# Redesigning a helical minibinder against a DUF469 family protein

The target was a DUF469 family protein from Pseudomonadota, possibly one domain of a longer chain. The binder was a 76-residue helical minibinder. Every structure and every verdict on binding here was computed; nothing was measured at the bench.

Target sequence: MLKPVSKPRSRRLRKKLHIDEFQQLGFRIEFKLRPGMTDAQEDNFWDEFILEAIEANQLLFAGSETGFVVPMGSVSATPEHQQRVQTWLKARLEVFSVNIGPLMDAWYPESL

Starting design: MAKKKWEEMSLPERYRKMQAPMYKNKEMSAEEIRFFLKVLKKAKQAIEDDEEKAEEFLDAYREGGAEAAEEYLEEQ

Computed backbone of the complex, before any changes:
Amino acid sequence: MLKPVSKPRSRRLRKKLHIDEFQQLGFRIEFKLRPGMTDAQEDNFWDEFILEAIEANQLLFAGSETGFVVPMGSVSATPEHQQRVQTWLKARLEVFSVNIGPLMDAWYPESL
Amino acid sequence: MAKKKWEEMSLPERYRKMQAPMYKNKEMSAEEIRFFLKVLKKAKQAIEDDEEKAEEFLDAYREGGAEAAEEYLEEQ
């Protein structure tokens, strides 16, 4: 008779490490700003991007015209997050092109 | 309309302001992006868990960037 196998890690630890049921997906983004923008225009664009496209959707962003998005907390990014960020970027006159990458593991991207 | 001083900003406002220098760095590698995401999540967790520690972390970041903020955490 086999004893039930105890879980190797607590739920709290699995959540902290972003593993198993707490795997967190994110996505890459790539976009290009039109040439000829002043520093003030670029600063304004980035402030609005972070406030309106990222923080308003409970997301985090790191990078520049090539970057990565992951949600706050422990939830995974969703296709709706991808769509909201893409829609925001495509509505901007400053933005020349937009590419949204597939959902992927944000913390263990080389894990297969 | 005078700009707020850093000390007059709320922790969420400081958190937003710390992000501005990152997106001006157009030469970030994928590894650097992932590192900054880890720092941003640690800062957000600190704000939720311990506001005094969060304030010290954010002040370290403002004064010396991600390296100083990491040093602060290692000293804790």

In the starting model, the binder's second helix did most of the work. Its Leu37 sat among the target's Leu60, Phe61, Ala62, Phe68, Val70 and Trp107, a largely greasy patch built mainly from strands. Around it, binder Ile33 touched target Phe68, Arg34 touched Pro109 and Lys44 touched Met72. Lys41 hydrogen-bonded to the target's Gln24 and to the backbone of Gly73, while also lying against Leu60 and Trp107. From the first helix, Gln19 packed against Ile50 and hydrogen-bonded to Glu55, both on a target helix. Met28, in the loop between the binder's helices, met target Gly63.

This design was the first template. Each mutant was compared with the template of the moment and replaced it only if predicted to bind better.

## 1. Leu37 to Ala

This mutation shortened the side chain at the centre of the second helix. The modelled interaction became much weaker, and the template stayed. Leu37 had filled the patch from Leu60 to Trp107; with Ala37 the model could not settle on a reliable placement, so there were no new contacts to read. Ala is probably too small to cover that hydrophobic surface.

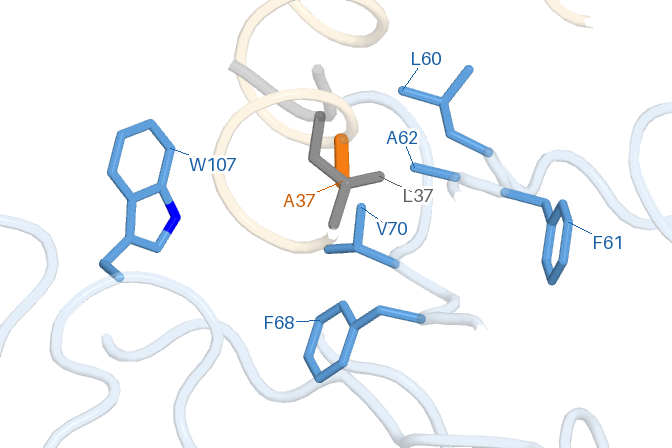
Leu37 to Ala, with the old side chain in gray, the new one in orange and target residues Leu60, Phe61, Ala62, Phe68, Val70 and Trp107 in blue. These views use one predicted model apiece and draw its polar contacts as dashes; some don't hold up in repeat predictions, and the text doesn't count them.

## 2. Tyr23 to Arg

Position 23 lies near the end of the binder's first helix. Predicted binding improved, and this mutant became the template. Tyr23 had made no lasting contact with the target. Arg23 lay against target Trp46, and its backbone hydrogen-bonded to Ser64. Nearby, binder Met22 gained contacts with Ala62 and Gly63, and Lys26 formed a salt bridge with target Glu65, though Gln19 lost its hydrogen bond to Glu55. The gain probably reflects the new contacts of Arg23 and its neighbours together.

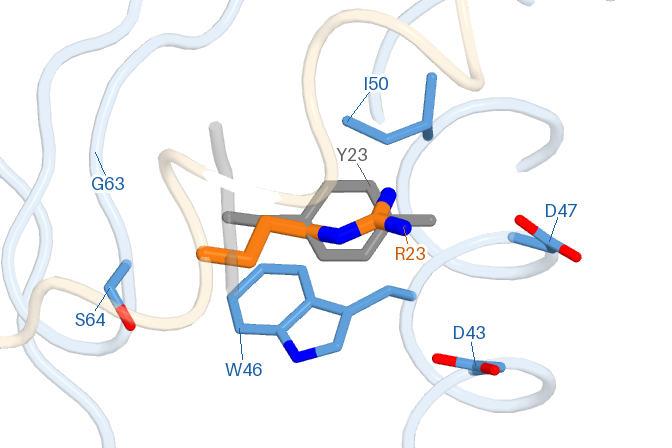
Tyr23 to Arg, shown with target residues Asp43, Trp46, Asp47, Ile50, Gly63 and Ser64.

## 3. Tyr15 to Glu and Leu37 to Ile

One mutation put a negative charge on the first helix; the other swapped one greasy side chain for another of similar size on the second. The mutant was much less likely to bind, by the model, and was set aside. Tyr15 had only grazed target Glu55 and Leu60, whereas Leu37 held the central patch. No dependable pose emerged for either replacement. Glu15 may have been repelled by Glu55, but the two mutations cannot be separated.

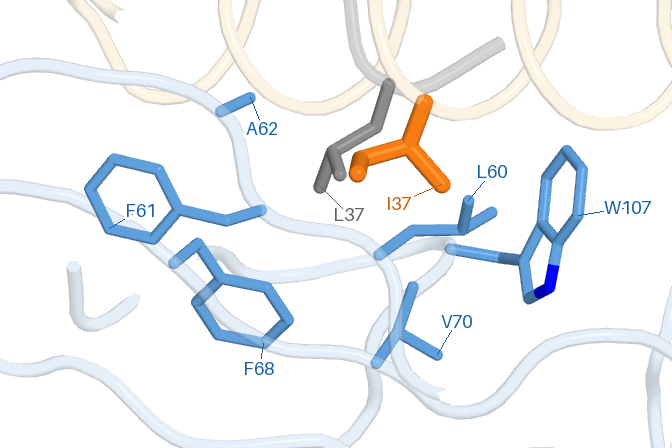
Leu37 to Ile, shown with target residues Leu60, Phe61, Ala62, Phe68, Val70 and Trp107.

## 4. Glu48 to Val

This mutation replaced a charged side chain with a greasy one further along the second helix. Predicted binding was essentially unchanged, so the template stayed. Glu48 had made only fleeting contact with target Met72, and Val48 made none that lasted. The position probably lies too far out for its chemistry to matter much.

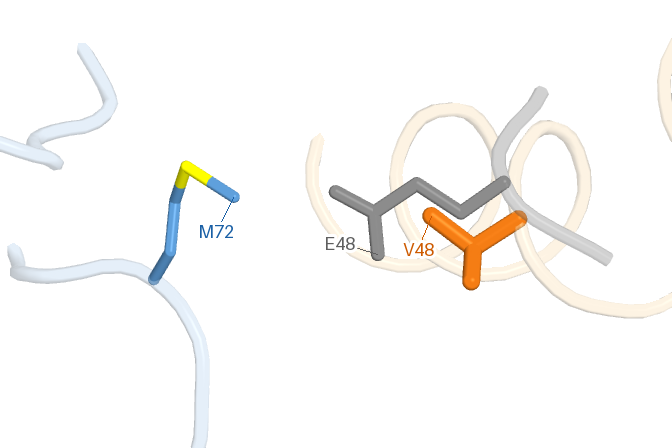
Glu48 to Val, shown with target residue Met72.

## 5. Arg16 to Met, Leu40 to Val and Lys44 to Val

Three mutations removed two positive charges and trimmed one greasy side chain. The modelled interface deteriorated badly, and the template was kept. Arg16 and Lys44 had both formed salt bridges with target Glu55, Lys44 had also packed against Met72, and Leu40 had touched Ala62. The mutant had no trustworthy pose. Neither Met nor Val can replace a salt bridge, which probably contributed, but the share of each mutation is unknown.

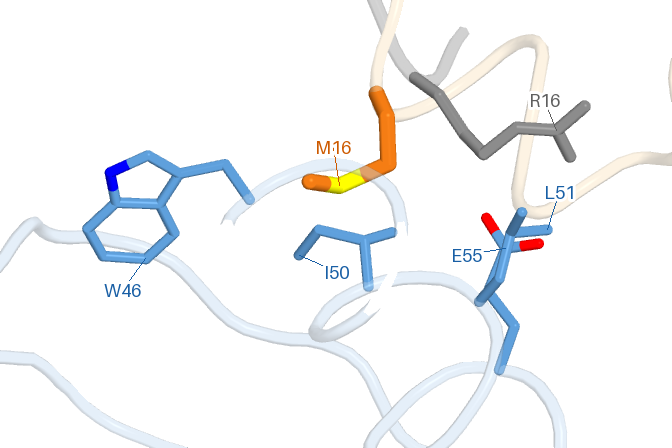
Arg16 to Met, with the mutant laid onto the earlier design's pose and target residues Trp46, Ile50, Leu51 and Glu55 shown.

## 6. Ala30 to Glu and Ala46 to Leu

Both mutations enlarged small side chains on the second helix. The modelled interaction got stronger, and the mutant became the template. Ala30 had brushed against target Arg28; Glu30 formed a salt bridge with it, a natural pairing of opposite charges. Position 46 made no steady target contact before or after. Met22 also gained a contact with Phe61, while Arg34 lost one with Trp107. The salt bridge is the likeliest source of the gain, although Leu46 was never tested apart from it.

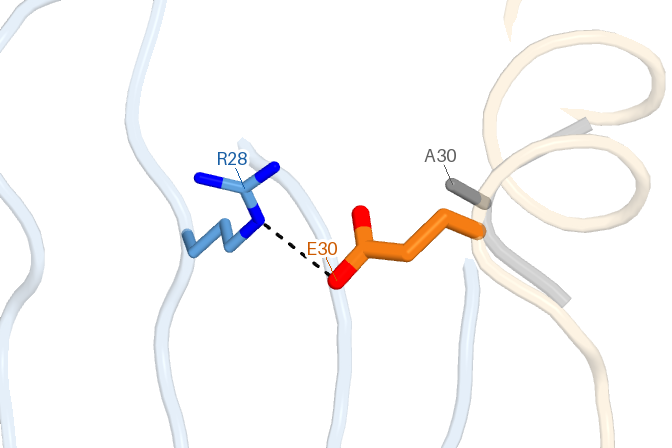
Ala30 to Glu, shown with target residue Arg28.

## 7. Tyr15 to Phe, Met22 to Gln and Asp59 to Asn

Two mutations fell on the first helix and one on the third. Predicted binding improved, and all three were carried forward. Phe15 packed against target Leu60, which Tyr15 had barely reached. Gln22 gave up Met22's contacts with Phe61, Ala62 and Gly63, and position 59 touched nothing steadily in either version.

Elsewhere on the binder, Arg16 packed against Glu55, Lys17 formed a salt bridge with Asp47 and Gln19 regained Ile50. Against that, Arg23 lost both its contacts, with Trp46 and Ser64, and Lys24 lost a salt bridge with Glu42. The exchange was mixed, and no single mutation can claim the gain.

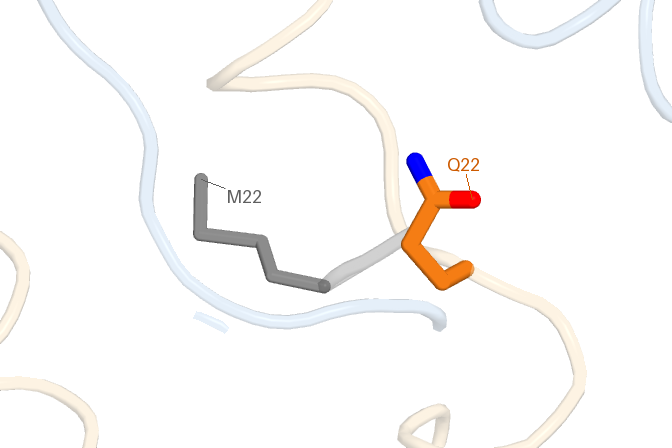
Met22 to Gln, with the old binder laid onto the new pose and no target residue close enough to be drawn.

## 8. Gln19 to Asn and Lys38 to Met

Here a polar side chain was shortened on the first helix and a charge removed from the second. The mutant was less likely to bind, by the model, and the template stayed. Gln19 had packed against Ile50 and hydrogen-bonded to Glu55 and to the backbone of Phe61; Asn19 only grazed Phe61. Lys38 had lain against Trp107, and Met38 scarcely touched it. Lys17 also lost its salt bridge with Asp47. Asn is probably too short to make Gln19's contacts, though Met38 may have contributed too.

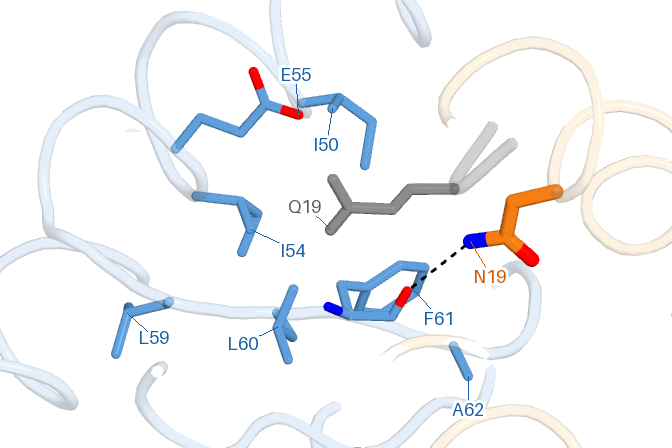
Gln19 to Asn, shown with target residues Ile50, Ile54, Glu55, Leu59, Leu60, Phe61 and Ala62.

## 9. Phe15 to Tyr and Leu37 to Tyr

The first mutation restored the original residue at 15; the second put a larger, more polar ring at the central position. The modelled interface deteriorated, and the mutant was dropped. Phe15's packing on target Leu60 shrank to a glancing touch. Tyr37 still met Ala62, Phe68 and Val70, but exchanged Trp107 for Ala106, and Arg34 lost its own contact with Trp107. Added hydroxyl groups probably suit these greasy surroundings less well, though the two changes were not separated.

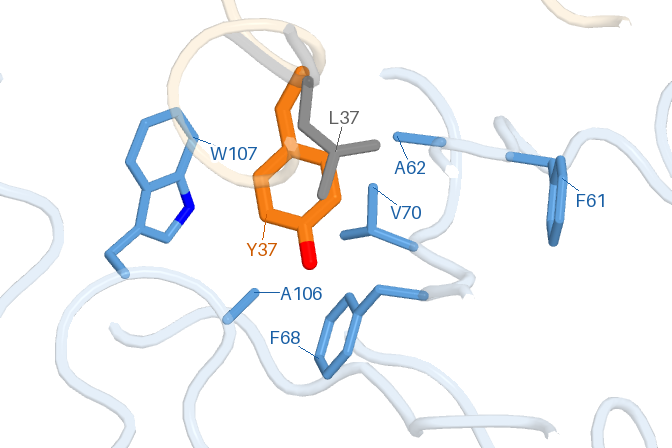
Leu37 to Tyr, shown with target residues Phe61, Ala62, Phe68, Val70, Ala106 and Trp107.

## 10. Lys41 to Gln

This mutation removed a positive charge while keeping a polar side chain. Predicted binding barely moved, and the template stayed. Gln41 lost the hydrogen bond to target Gln24 and the packing on Trp107, but kept Leu60 and the hydrogen bonds to the backbone of Pro71 and Gly73. Those retained polar contacts may explain why the charge could be spared.

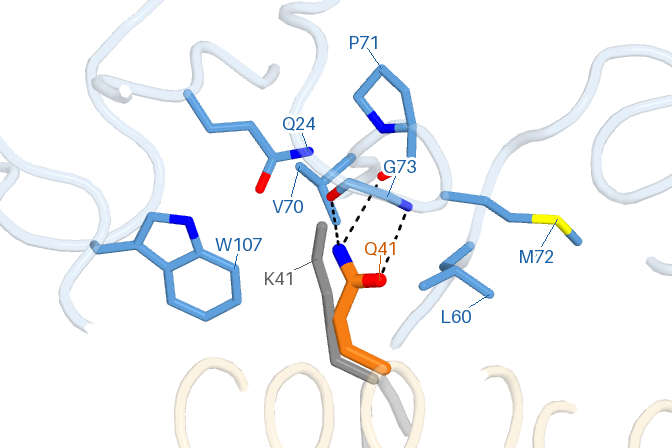
Lys41 to Gln, shown with target residues Gln24, Leu60, Val70, Pro71, Met72, Gly73 and Trp107.

## 11. Pro21 to Tyr

A proline late in the first helix gave way to a large aromatic residue. The modelled interaction got stronger, and the mutant became the template. Pro21 had packed against target Trp46 and Ser64, yet Tyr21 made no steady contact of its own. Instead, Gln22 now packed against Gly63 and hydrogen-bonded to its backbone, and Arg23 returned to Trp46. Phe15 lost Leu60, and Arg16 lost its packing on Leu51 and Glu55. Any benefit was therefore probably indirect, through the neighbours; the contacts do not show how.

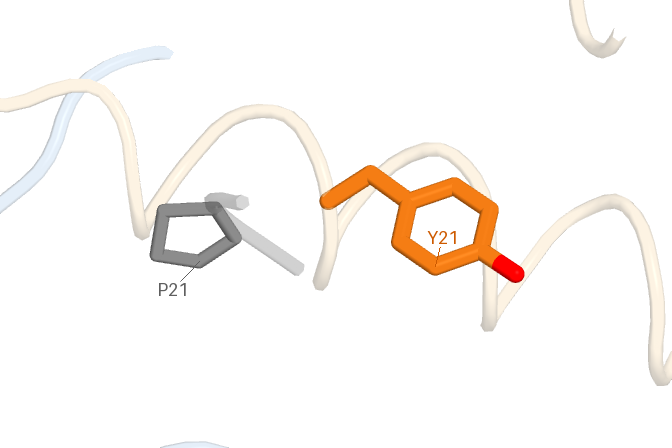
Pro21 to Tyr, with the old binder laid onto the new pose and no target residue close enough to be drawn.

## 12. Lys26 to Ala and Lys41 to Ile

Both mutations removed a positive charge, one in the loop and one on the second helix. The mutant was much less likely to bind, by the model, and the template stayed. Lys26 had only skimmed Ser64. Lys41, however, had hydrogen-bonded to Gln24 and to the backbone of Gly73; Ile41 packed on Val70 and Trp107 instead. Ile cannot form side-chain hydrogen bonds, a likely handicap here, although Ala26 came along with it.

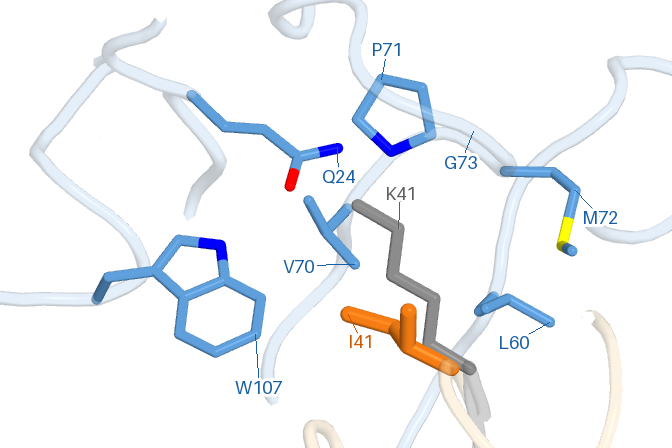
Lys41 to Ile, shown with target residues Gln24, Leu60, Val70, Pro71, Met72, Gly73 and Trp107.

## 13. Arg34 to Phe

This mutation traded a long, charged side chain for an aromatic ring. Predicted binding was reduced, and the template stayed. Arg34 had packed on target Phe68 and Pro109 while hydrogen-bonding to the backbone of Asp105 and Ala106. Phe34 kept the packing and added Ala106, but could not make the hydrogen bonds, which probably cost more than the packing returned. Leu37 and Leu40 also lost contact with Leu60.

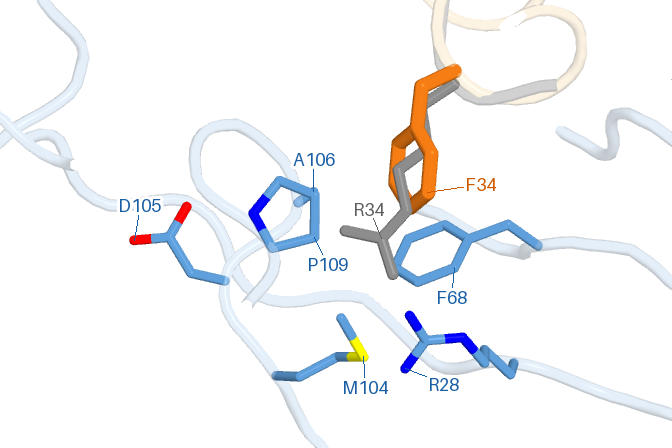
Arg34 to Phe, shown with target residues Arg28, Phe68, Met104, Asp105, Ala106 and Pro109.

## 14. Ala20 to Leu

A small residue on the first helix became a bulky greasy one. The modelled interaction weakened greatly, and the mutant was rejected. Ala20 had made no steady contact, while Leu20 packed against target Trp46, Asp47 and Ile50. Yet Arg16 lost its salt bridge with Glu55, Ile33 lost Gly63, and Arg34 lost its hydrogen bond to the backbone of Asp105. The extra bulk may have disturbed those better contacts, but the contacts alone do not fully explain so large a drop.

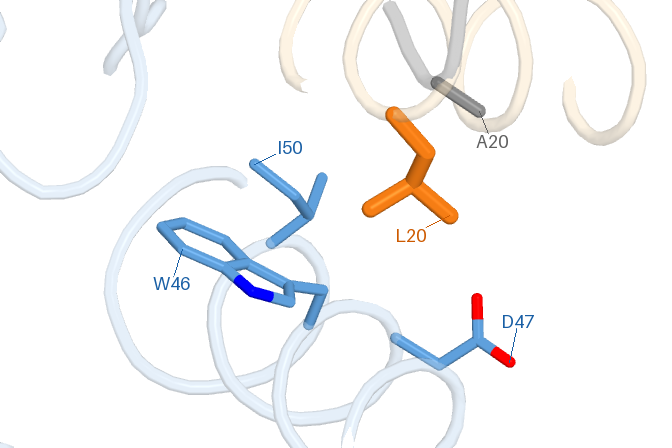
Ala20 to Leu, shown with target residues Trp46, Asp47 and Ile50.

## 15. Phe36 to Tyr and Leu37 to Ala

These neighbouring mutations added a hydroxyl at 36 and shortened the side chain at 37. The modelled interface deteriorated sharply, and the template stayed. Tyr36 kept Phe36's packing on target Ala62. Ala37 merely grazed Ala62, Phe68 and Val70 and no longer reached Leu60, Phe61 or Trp107. New contacts from Ile33 did not make up the difference. Lost greasy coverage at 37 is the likelier cause, in keeping with the earlier Ala37 mutant.

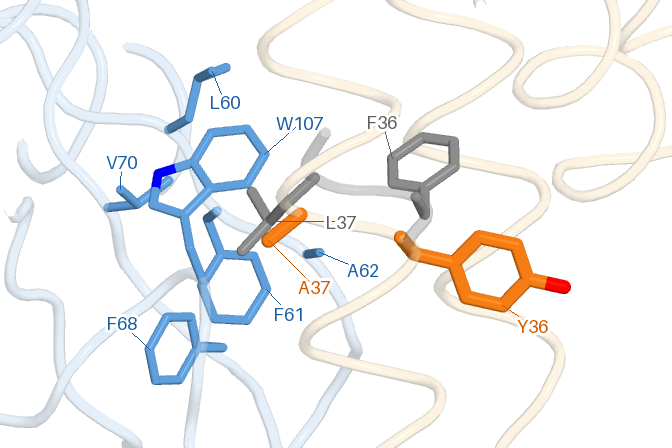
Phe36 to Tyr and Leu37 to Ala, shown with target residues Leu60, Phe61, Ala62, Phe68, Val70 and Trp107.

## 16. Ala20 to Leu and Arg34 to Phe

This mutant combined two mutations already seen singly. It was much less likely to bind than the template, by the model, and went no further. Leu20 again packed on Trp46, Asp47 and Ile50, and Phe34 again gave up the hydrogen bonds to the backbone of Asp105 and Ala106. Gln19 regained Ile50 and Glu55, without rescuing the prediction. Each mutation had been unfavorable alone, so a poor pairing was consistent.

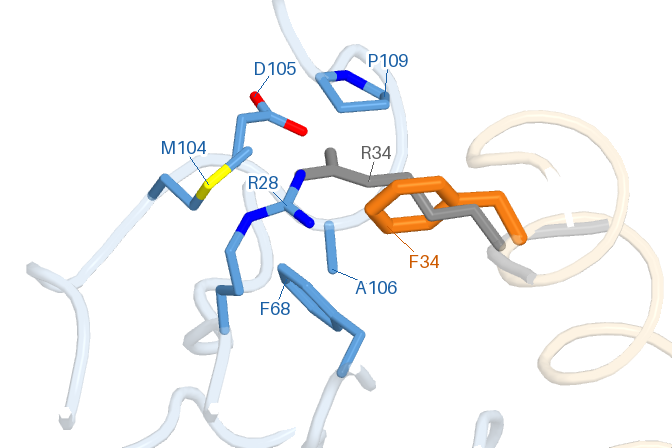
Arg34 to Phe in the double mutant, shown with target residues Arg28, Phe68, Met104, Asp105, Ala106 and Pro109.

## 17. Ala20 to Leu, Arg34 to Phe and Glu70 to Asp

The same pair returned with a conservative mutation on the fourth helix. Predicted binding was again greatly reduced, and the template held. Position 70 touched the target steadily in neither version, so it offers no contact-based explanation. Phe34 again lacked Arg34's hydrogen bonds, Leu37 lost Leu60 and Phe61, and Leu40 lost Leu60. The loss probably came mostly from positions 20 and 34.

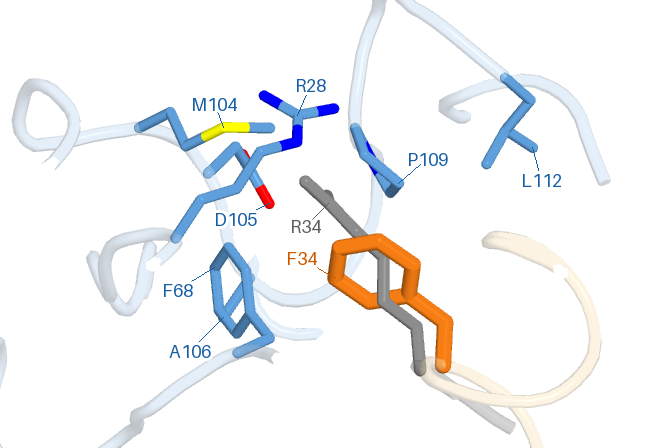
Arg34 to Phe in the triple mutant, shown with target residues Arg28, Phe68, Met104, Asp105, Ala106, Pro109 and Leu112.

## 18. Gln19 to Tyr, Arg34 to Ile and Lys44 to Tyr

Three polar side chains were replaced, two by aromatic rings and one by a greasy residue. The modelled interaction became far weaker, and the template stayed. Tyr19 packed on Ile50, and Tyr44 kept Lys44's contact with Met72. Ile34 held on to Phe68 and Pro109 but lost the hydrogen bonds to the backbone of Asp105 and Ala106. That loss probably mattered, as it had with Phe34, but the other two mutations may have added to it.

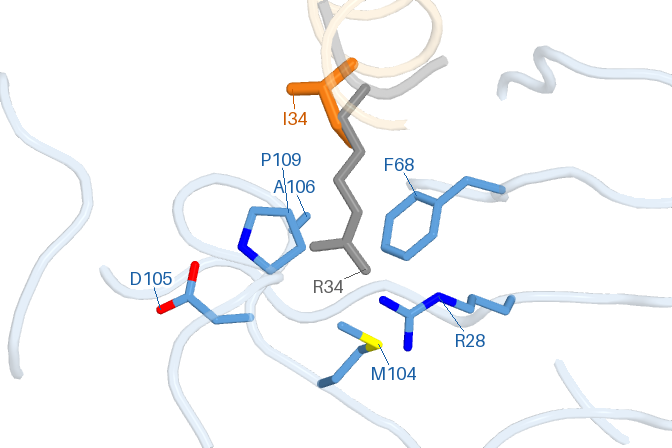
Arg34 to Ile, shown with target residues Arg28, Phe68, Met104, Asp105, Ala106 and Pro109.

## 19. Gln22 to Tyr

This mutation placed a large ring next to Tyr21. Predicted binding fell by a wide margin, and the template was retained. Gln22 had packed on Ala62 and Gly63 and hydrogen-bonded to the backbone of Gly63; Tyr22 made no steady contact. Leu40 also lost Leu60, while Ile33 gained Phe68. Tyr is probably too bulky to take Gln's place here.

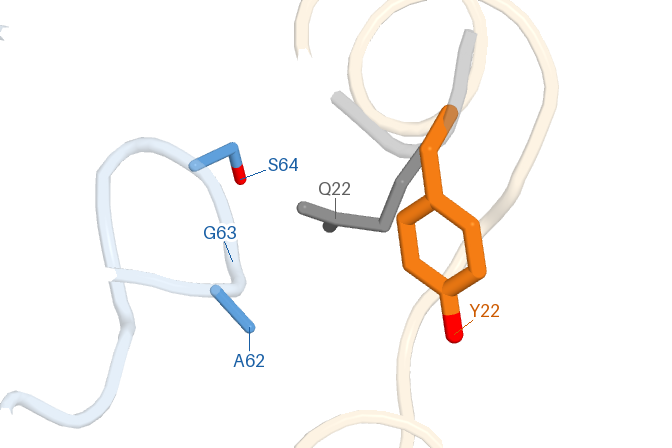
Gln22 to Tyr, shown with target residues Ala62, Gly63 and Ser64.

## The final design

The best design was the Pro21 to Tyr mutant, which also carried Tyr15 to Phe, Met22 to Gln, Tyr23 to Arg, Ala30 to Glu, Ala46 to Leu and Asp59 to Asn. Its predicted binding was far better than the starting design's, and its modelled interface was confident.

Final design: MAKKKWEEMSLPERFRKMQAYQRKNKEMSEEEIRFFLKVLKKAKQLIEDDEEKAEEFLNAYREGGAEAAEEYLEEQ

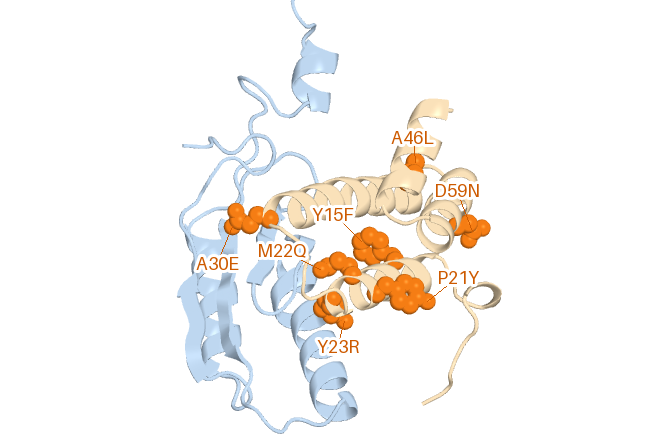
The whole final complex, with the target in pale blue, the binder in pale orange and the side chains that differ from the start as orange spheres.

## What this target wants from a binder

The predictions favor a greasy core ringed by well-placed polar contacts. At the core, binder position 37 wants Leu, facing the target's Leu60, Phe61, Ala62, Phe68, Val70 and Trp107. Ala lost heavily alone; Ile and Tyr also fared poorly, but only alongside other mutations.

Position 34 wants Arg, which packs on Phe68 and Pro109 and also hydrogen-bonds to the backbone of Asp105 and Ala106. Phe kept the packing without the hydrogen bonds and was predicted to bind less well; Ile did the same in a mutant with other changes. Position 41 wants a polar side chain: Lys and Gln were about equal, while Ile appeared in a much weaker mutant that also lost Lys26.

On the first helix, Gln22 suits the surface around Gly63, and Tyr there was strongly unfavorable once Tyr21 was in place. Position 20 should stay small, since Leu added contacts yet weakened the prediction. Arg at 23 helped, with Trp46 nearby. Tyr at 21 helped too, for reasons the contacts leave open.

Charge should answer charge. Glu30 opposite the target's Arg28 and Arg16 opposite its Glu55 both fit that rule, though neither was isolated from accompanying mutations. Above all, the predictions warn against judging a mutation by the packing it adds: bulk or grease that costs an established hydrogen bond or salt bridge tended to lose.